Side-chain swaps in a minibinder against an IS110 family transposase

The binder covers a patch of an IS110 family transposase from Pseudomonadota where beta strands, adjoining loops and a helix meet. This surface mixes accessible backbone and small polar side chains with nonpolar residues and a glutamate.

Target sequence: MTIQTPIVGIDVAKESLSLYRLDTQQASTLANARSTILAWLKTLPADCSLAIEATSTYHVLLADLAYQRGHRIYVIDGYRLSNYRKGIGGRVKNDQSDARLLARYLAHEQRQLRPWKPTSKAY

Starting binder, 71 residues: GLSLEQLREGLKFIMRKEGVSDEETDKFFERNKNDPDMLINIAAAVEDYIDGPEDAKTNTRFIKRQIKLQQ

The predicted pose of the binder on its target:
Amino acid sequence: MTIQTPIVGIDVAKESLSLYRLDTQQASTLANARSTILAWLKTLPADCSLAIEATSTYHVLLADLAYQRGHRIYVIDGYRLSNYRKGIGGRVKNDQSDARLLARYLAHEQRQLRPWKPTSKAY
Amino acid sequence: GLSLEQLREGLKFIMRKEGVSDEETDKFFERNKNDPDMLINIAAAVEDYIDGPEDAKTNTRFIKRQIKLQQ
Repeated sequence: MTIQTPIVGIDVAKESLSLYRLDTQQASTLANARSTILAWLKTLPADCSLAIEATSTYHVLLADLAYQRGHRIYVIDGYRLSNYRKGIGGRVKNDQSDARLLARYLAHEQRQLRPWKPTSKAY
Repeated sequence: GLSLEQLREGLKFIMRKEGVSDEETDKFFERNKNDPDMLINIAAAVEDYIDGPEDAKTNTRFIKRQIKLQQ
């Protein structure tokens, strides 16, 4: 039996994370802090696929913690995301949150993406 | 862990230092007390403030911003 991997899209800012769970269609927001991220990760099913946009280094804490917990992380560059947004139509693109867009992007493009891995030699 | 009423009173204490009235904080708490993810943010803000970890400033600023956004 094939198990569907839940997908979460995450729009990262300096002090906040905007989340969209594709499986529950629920949007939420968290502080971009270790304590909130660890508590939130405990609420997820095992082995989720997380789509995040790289924004400076603000995504690194989340990506590292989620990776350590066994989730698959897909870091999506803004240029690819911008092109994807243009491709889904003019009127809809400005009304859709970036977190939801990231989740949709991963759901459609996952085969063409590689999961992110932390740099194993930096400590 | 802290009960909901302990979280409410702790949040009021923290938000007073940020210039947020008890009334504003109570309205925010009532609006968000059934939102599991916002409760994570609230619990972190209160518990980190008590224990003094480096996340306390980020968590406090996050909650203050959410209070303003929801008004």

All structures and effects on binding described here are computed rather than measured.

The starting binder engages the target through its third and fourth helices. From helix 3, D37 hydrogen-bonds to target S28, I40 rests against target L30, T36, A39 and W40, N41 hydrogen-bonds to the target backbone, and D48 to target S35. From helix 4, D55 and N59 also reach target S35, T58 and R61 meet target E15, and F62 lies across the strands. Each round makes one swap in the incumbent, the best binder design so far.

Round 1. Swapping R to N at position 65 pushes predicted binding sharply downward. R65, in helix 4, has no persistent contact with the target, yet the N65 variant cannot be placed on the target with confidence. The contacts do not explain this, although asparagine's weaker tendency to form helices may contribute.

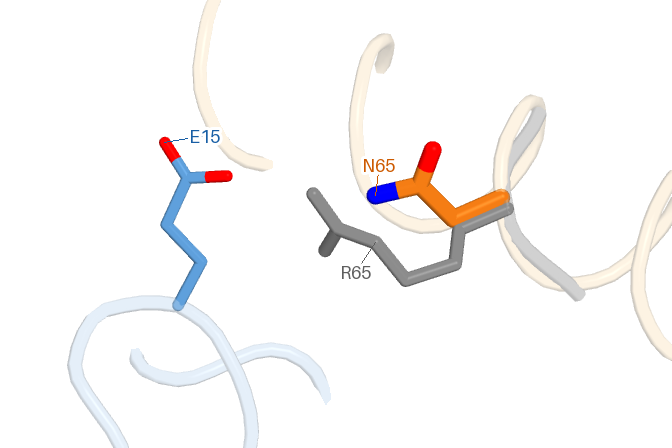
R to N at binder position 65 near target E15, with the old side chain in gray, the new one in orange and the target residue in blue. The close-ups each come from a single predicted structure, whose polar contacts are dashed; the text goes by what most predictions agree on, which may be fewer bonds.

Round 2. The F to L swap at position 62 greatly reduces predicted affinity. The ring of F62, in helix 4, covers target S16, T29, L30 and A31, whereas leucine yields no reliable bound arrangement. A smaller, branched side chain probably cannot replace a flat ring on this strand surface.

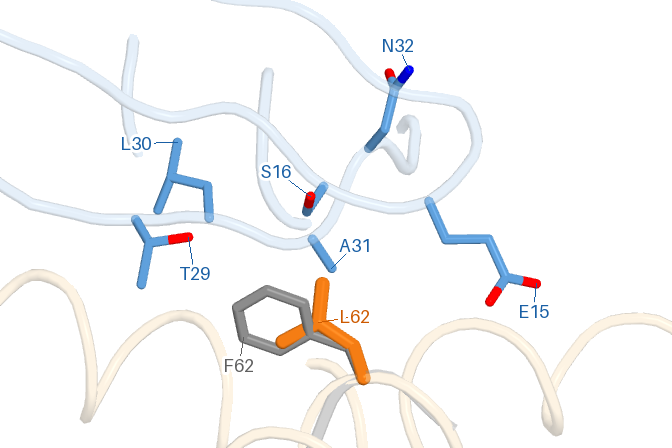
F to L at position 62, overlaid on the earlier design's pose, with target E15, S16 and T29 to N32.

Round 3. N to F at position 41 is predicted to be a major setback. N41 hydrogen-bonds to the backbone of target T29 and A31 while leaning on L30, and with phenylalanine the binder's placement becomes uncertain. An amide can both donate and accept hydrogen bonds along a strand, which the ring cannot, and this is the likely cause.

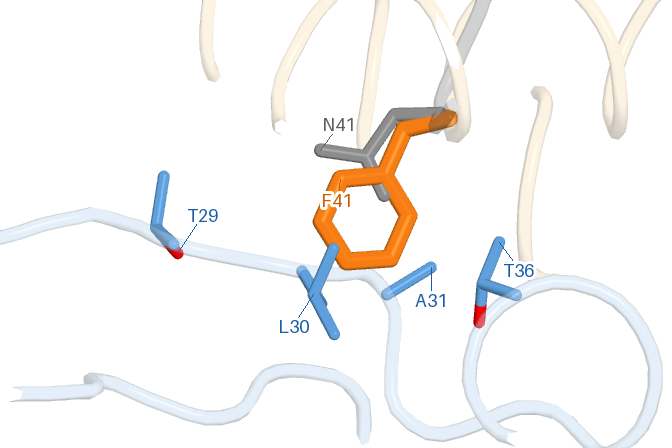
F replacing N at position 41, overlaid on the earlier design's pose, with target T29, L30, A31 and T36.

Round 4. Swapping D to I at position 37 pushes modelled binding strongly upward. D37 touches and hydrogen-bonds to target S28. I37 gives up the bond but stays against S28 and also reaches target L30. A nonpolar side chain appears to suit the neighborhood of that leucine better than a carboxylate, which is costly to shield from water. The I37 variant becomes the incumbent.

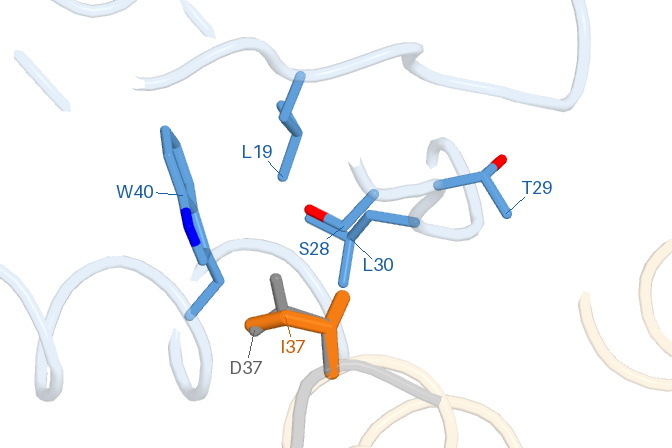
D to I at position 37, with target L19, S28, T29, L30 and W40.

Round 5. The F to I swap at position 62 markedly lowers computed affinity. I62 keeps target S16 and A31 and picks up E15, but loses T29 and L30. Binder D55 also lets go of target A33 and S35. New contacts from binder I37, I40 and Q66 to target W40, L30 and T29, respectively, apparently do not compensate.

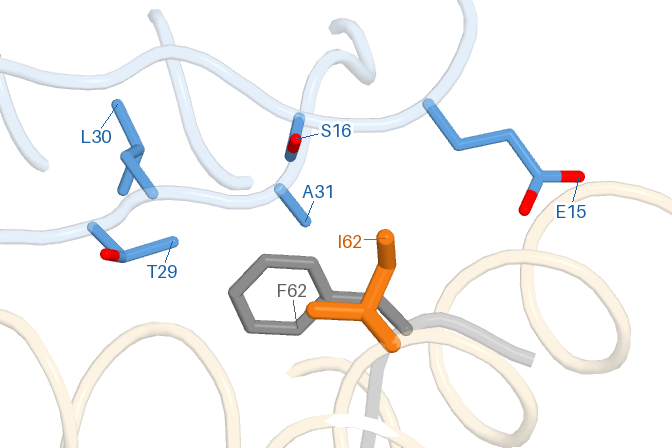
F to I at position 62, with target E15, S16, T29, L30 and A31.

Round 6. F to M at position 62 is expected to be a large step backward. Of the target residues under the ring, methionine retains only A31, although binder I37 now reaches target W40 and binder Q66 reaches target T29. Methionine is nonpolar but slender and flexible, so hydrophobicity alone seems insufficient here.

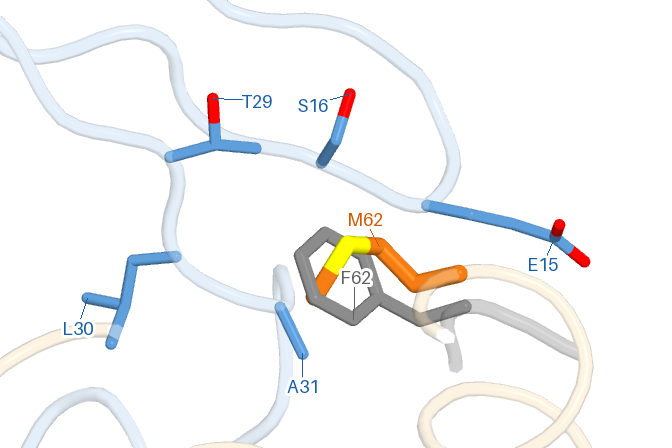
F to M at position 62, with target E15, S16, T29, L30 and A31.

Round 7. Swapping F to V at position 62 drives predicted binding far down. Valine touches only target E15 and A31, and is presumably too short to span the strands. Binder Q66 gains contact with target T29, while binder D48 and D55 lose their hydrogen bonds to target S35, suggesting that the disturbance spreads along the interface.

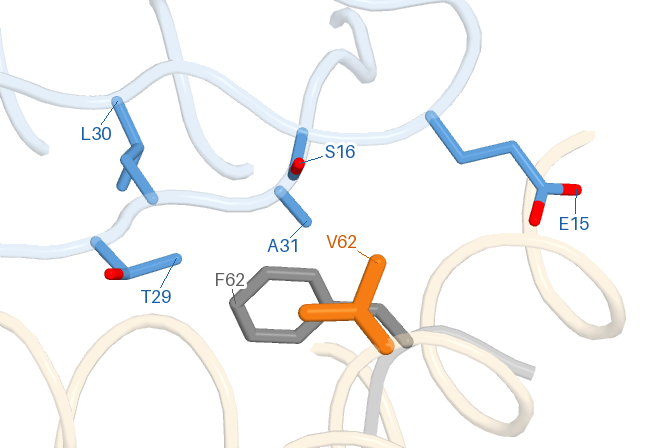
F to V at position 62, with target E15, S16, T29, L30 and A31.

Round 8. The R to V swap at position 61 is roughly neutral for predicted affinity. R61 forms a salt bridge with target E15, whereas valine only grazes that glutamate, and binder T58 loses touch with it too. The ion pair seems to add little, perhaps because water competes for both charges. The incumbent keeps R61.

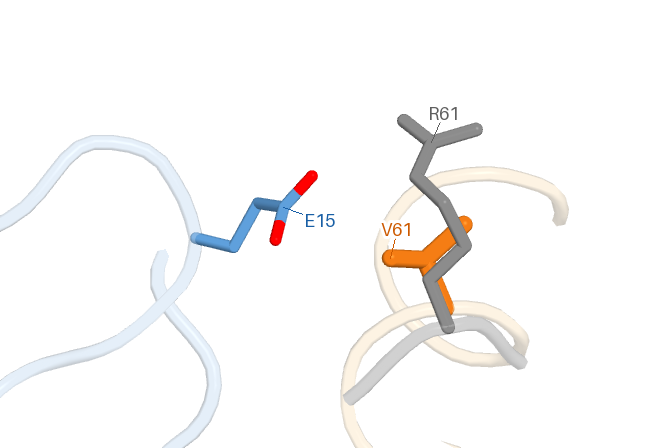
R to V at position 61, with target E15.

Round 9. D to K at position 51 is predicted to be an improvement. Neither residue at this helix 3 position makes a lasting contact with the target, and binder D55 loses its contacts with target A33 and the S35 backbone. The contacts therefore offer no explanation, though the charge reversal might ease repulsion among the binder's nearby acidic residues. K51 joins I37 in the incumbent.

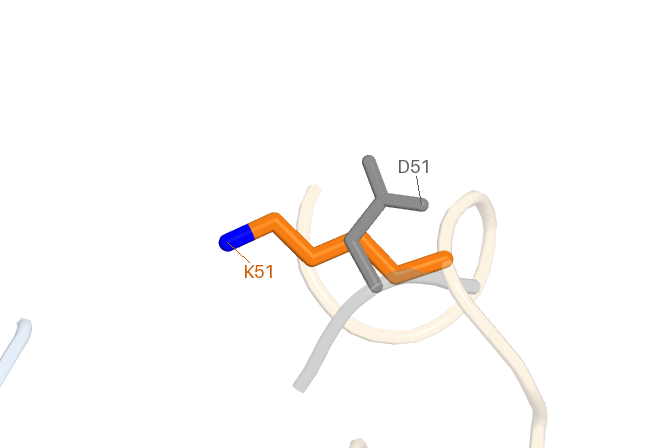
D to K at position 51, with no target residue near enough to be drawn.

Round 10. Swapping N to I at position 41 sends computed binding steeply downward. Isoleucine has no polar group to take over the hydrogen bonds to the backbone of target T29 and A31, and no dependable complex emerges. The side chain favored at position 37 thus seems ill suited one helical turn away, where the partner is polar backbone.

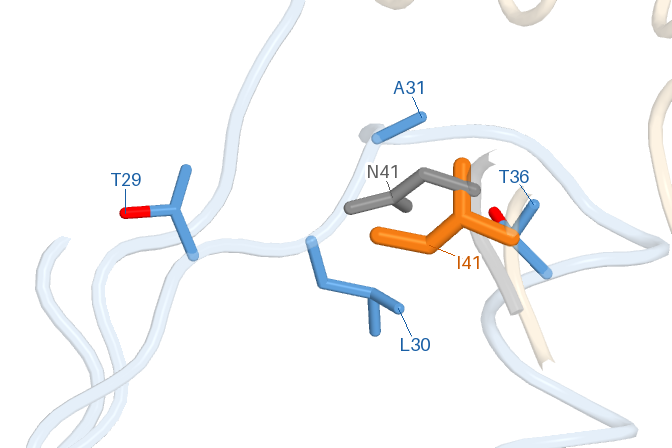
N to I at position 41, with target T29, L30, A31 and T36.

Round 11. The Q to I swap at position 66 leaves modelled affinity about the same. Q66, in helix 4, just brushes target T29, and I66 has no regular partner on the target. A salt bridge appears between binder R65 and target E15 without evident net benefit. Position 66 looks peripheral, and glutamine stays.

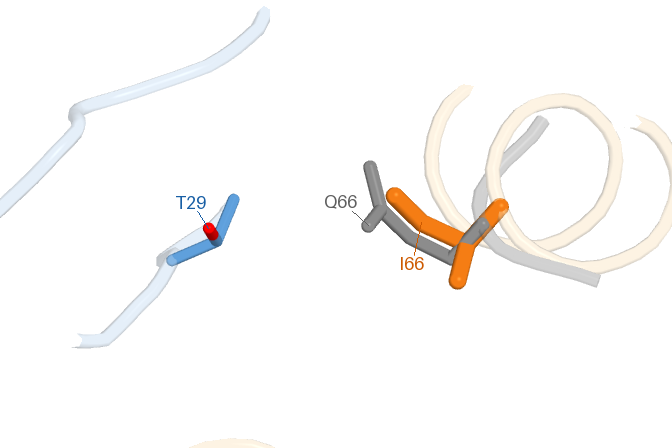
Q to I at position 66, with target T29.

Round 12. F to T at position 62 is a severe predicted setback. Where phenylalanine spans target S16 and T29 to A31, threonine leaves the binder without a well-defined position. Being small and partly polar, it probably supplies too little nonpolar surface to stand in for the ring.

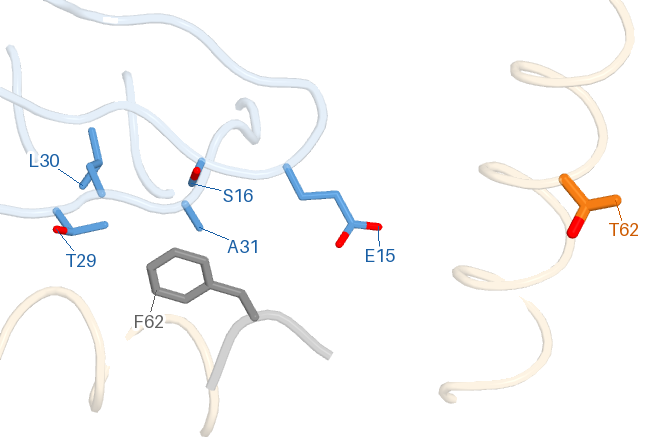
F to T at position 62, overlaid on the earlier design's pose, with target E15, S16, T29, L30 and A31.

Round 13. Swapping F to L at position 62, now alongside I37 and K51, again pushes predicted binding sharply downward. This time the variant can be placed, and leucine touches target S16 and A31 but misses T29 and L30. Binder I37 gains target W40 and binder Q66 gains target T29, which seemingly cannot make up for the lost coverage.

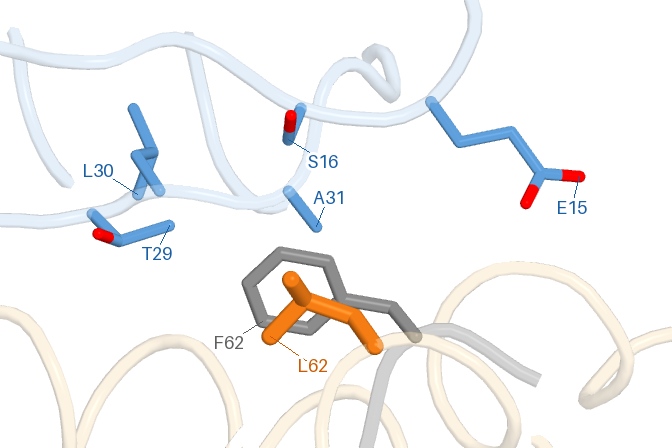
F to L at position 62, with target E15, S16, T29, L30 and A31.

Round 14. The N to T swap at position 41 greatly weakens expected affinity. Asparagine's pairing with the backbone of target T29 and A31 gives way to an uncertain placement. Threonine can form hydrogen bonds, but its hydroxyl lacks the amide's reach and geometry, so polarity alone appears not to be enough.

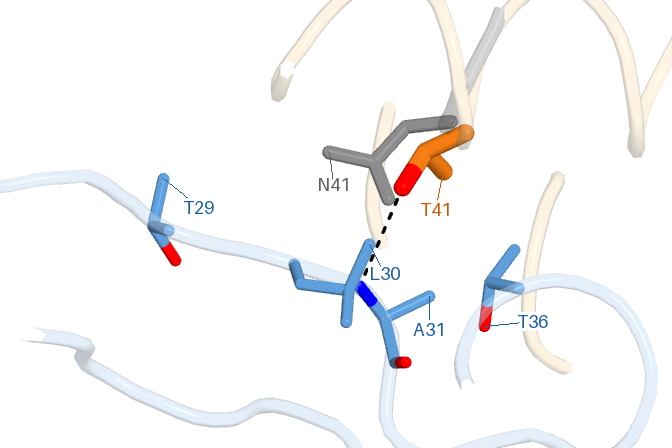
N to T at position 41, with target T29, L30, A31 and T36.

Round 15. T to I at position 60 is expected to be an improvement. Neither side chain at this helix 4 position consistently touches the target, so direct contacts do not account for the gain. Isoleucine may stabilize the helix or its packing within the binder, helping to position N59 and F62. I60 is carried forward with I37 and K51.

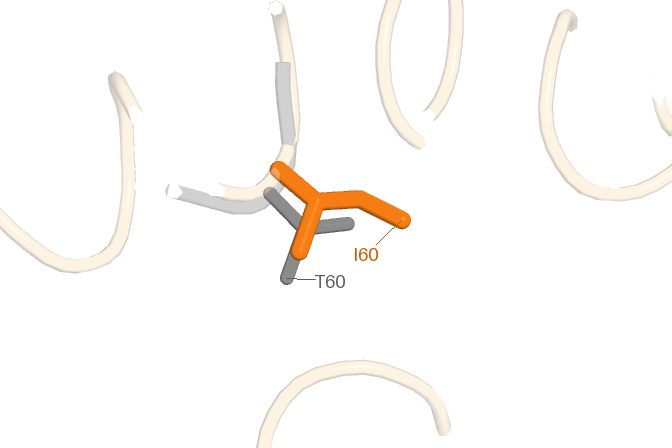
T to I at position 60, with no target residue near enough to be drawn.

Round 16. Swapping F to W at position 62 moves predicted binding downward. Tryptophan preserves the packing against target T29, L30 and A31, trades packing against S16 for a hydrogen bond, and both touches E15 and hydrogen-bonds to its backbone. The loss is not obvious from these contacts. The larger ring may fit less comfortably, or its new bonds may not repay the cost of displacing water.

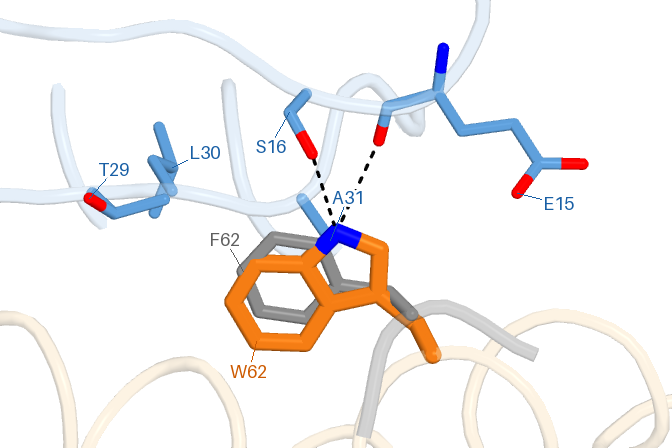
F to W at position 62, with target E15, S16, T29, L30 and A31.

Round 17. The F to L swap at position 62, with I60 now also present, reduces computed affinity, though less steeply than before. Leucine again keeps target S16 and A31 and gives up T29 and L30, while binder I37 gains target W40. Incomplete coverage of the strand remains the likely weakness, and F62 is retained.

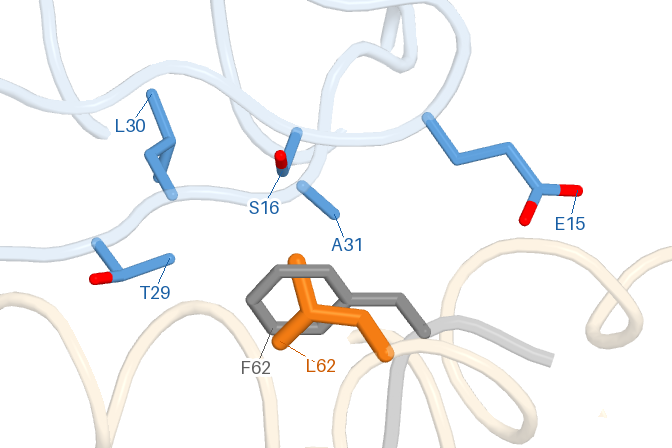
F to L at position 62, with target E15, S16, T29, L30 and A31.

The best design overall is the incumbent from round 15, which combines D to I at position 37, D to K at position 51 and T to I at position 60. It is predicted to bind far better than the start, and its interface is modelled with confidence.

Final binder: GLSLEQLREGLKFIMRKEGVSDEETDKFFERNKNDPIMLINIAAAVEDYIKGPEDAKTNIRFIKRQIKLQQ

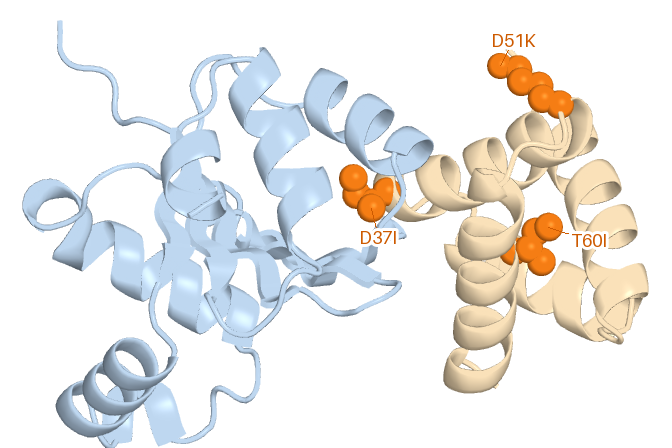
The whole final complex, with the target in pale blue, the binder in pale orange and the side chains that differ from the start as orange spheres.

Against this target, the predictions favor a binder anchored on the strand running from target S28 to A31. Binder position 41 calls for asparagine, whose amide pairs with the target backbone, and position 62 for phenylalanine, whose ring spans target S16, T29, L30 and A31. At position 37, nonpolar isoleucine against target S28 and L30 is strongly preferred to aspartate. Binder I40 packs against the target helix, and binder D48 and N59 hydrogen-bond to target S35, although no swap tests these positions.

Away from direct contact, the predictions favor lysine at binder position 51 and isoleucine at 60, while the salt bridge from binder R61 to target E15 appears dispensable. They argue against phenylalanine, isoleucine or threonine at position 41, against aliphatic residues, methionine, threonine or the bulkier tryptophan at 62, and against asparagine in place of R65.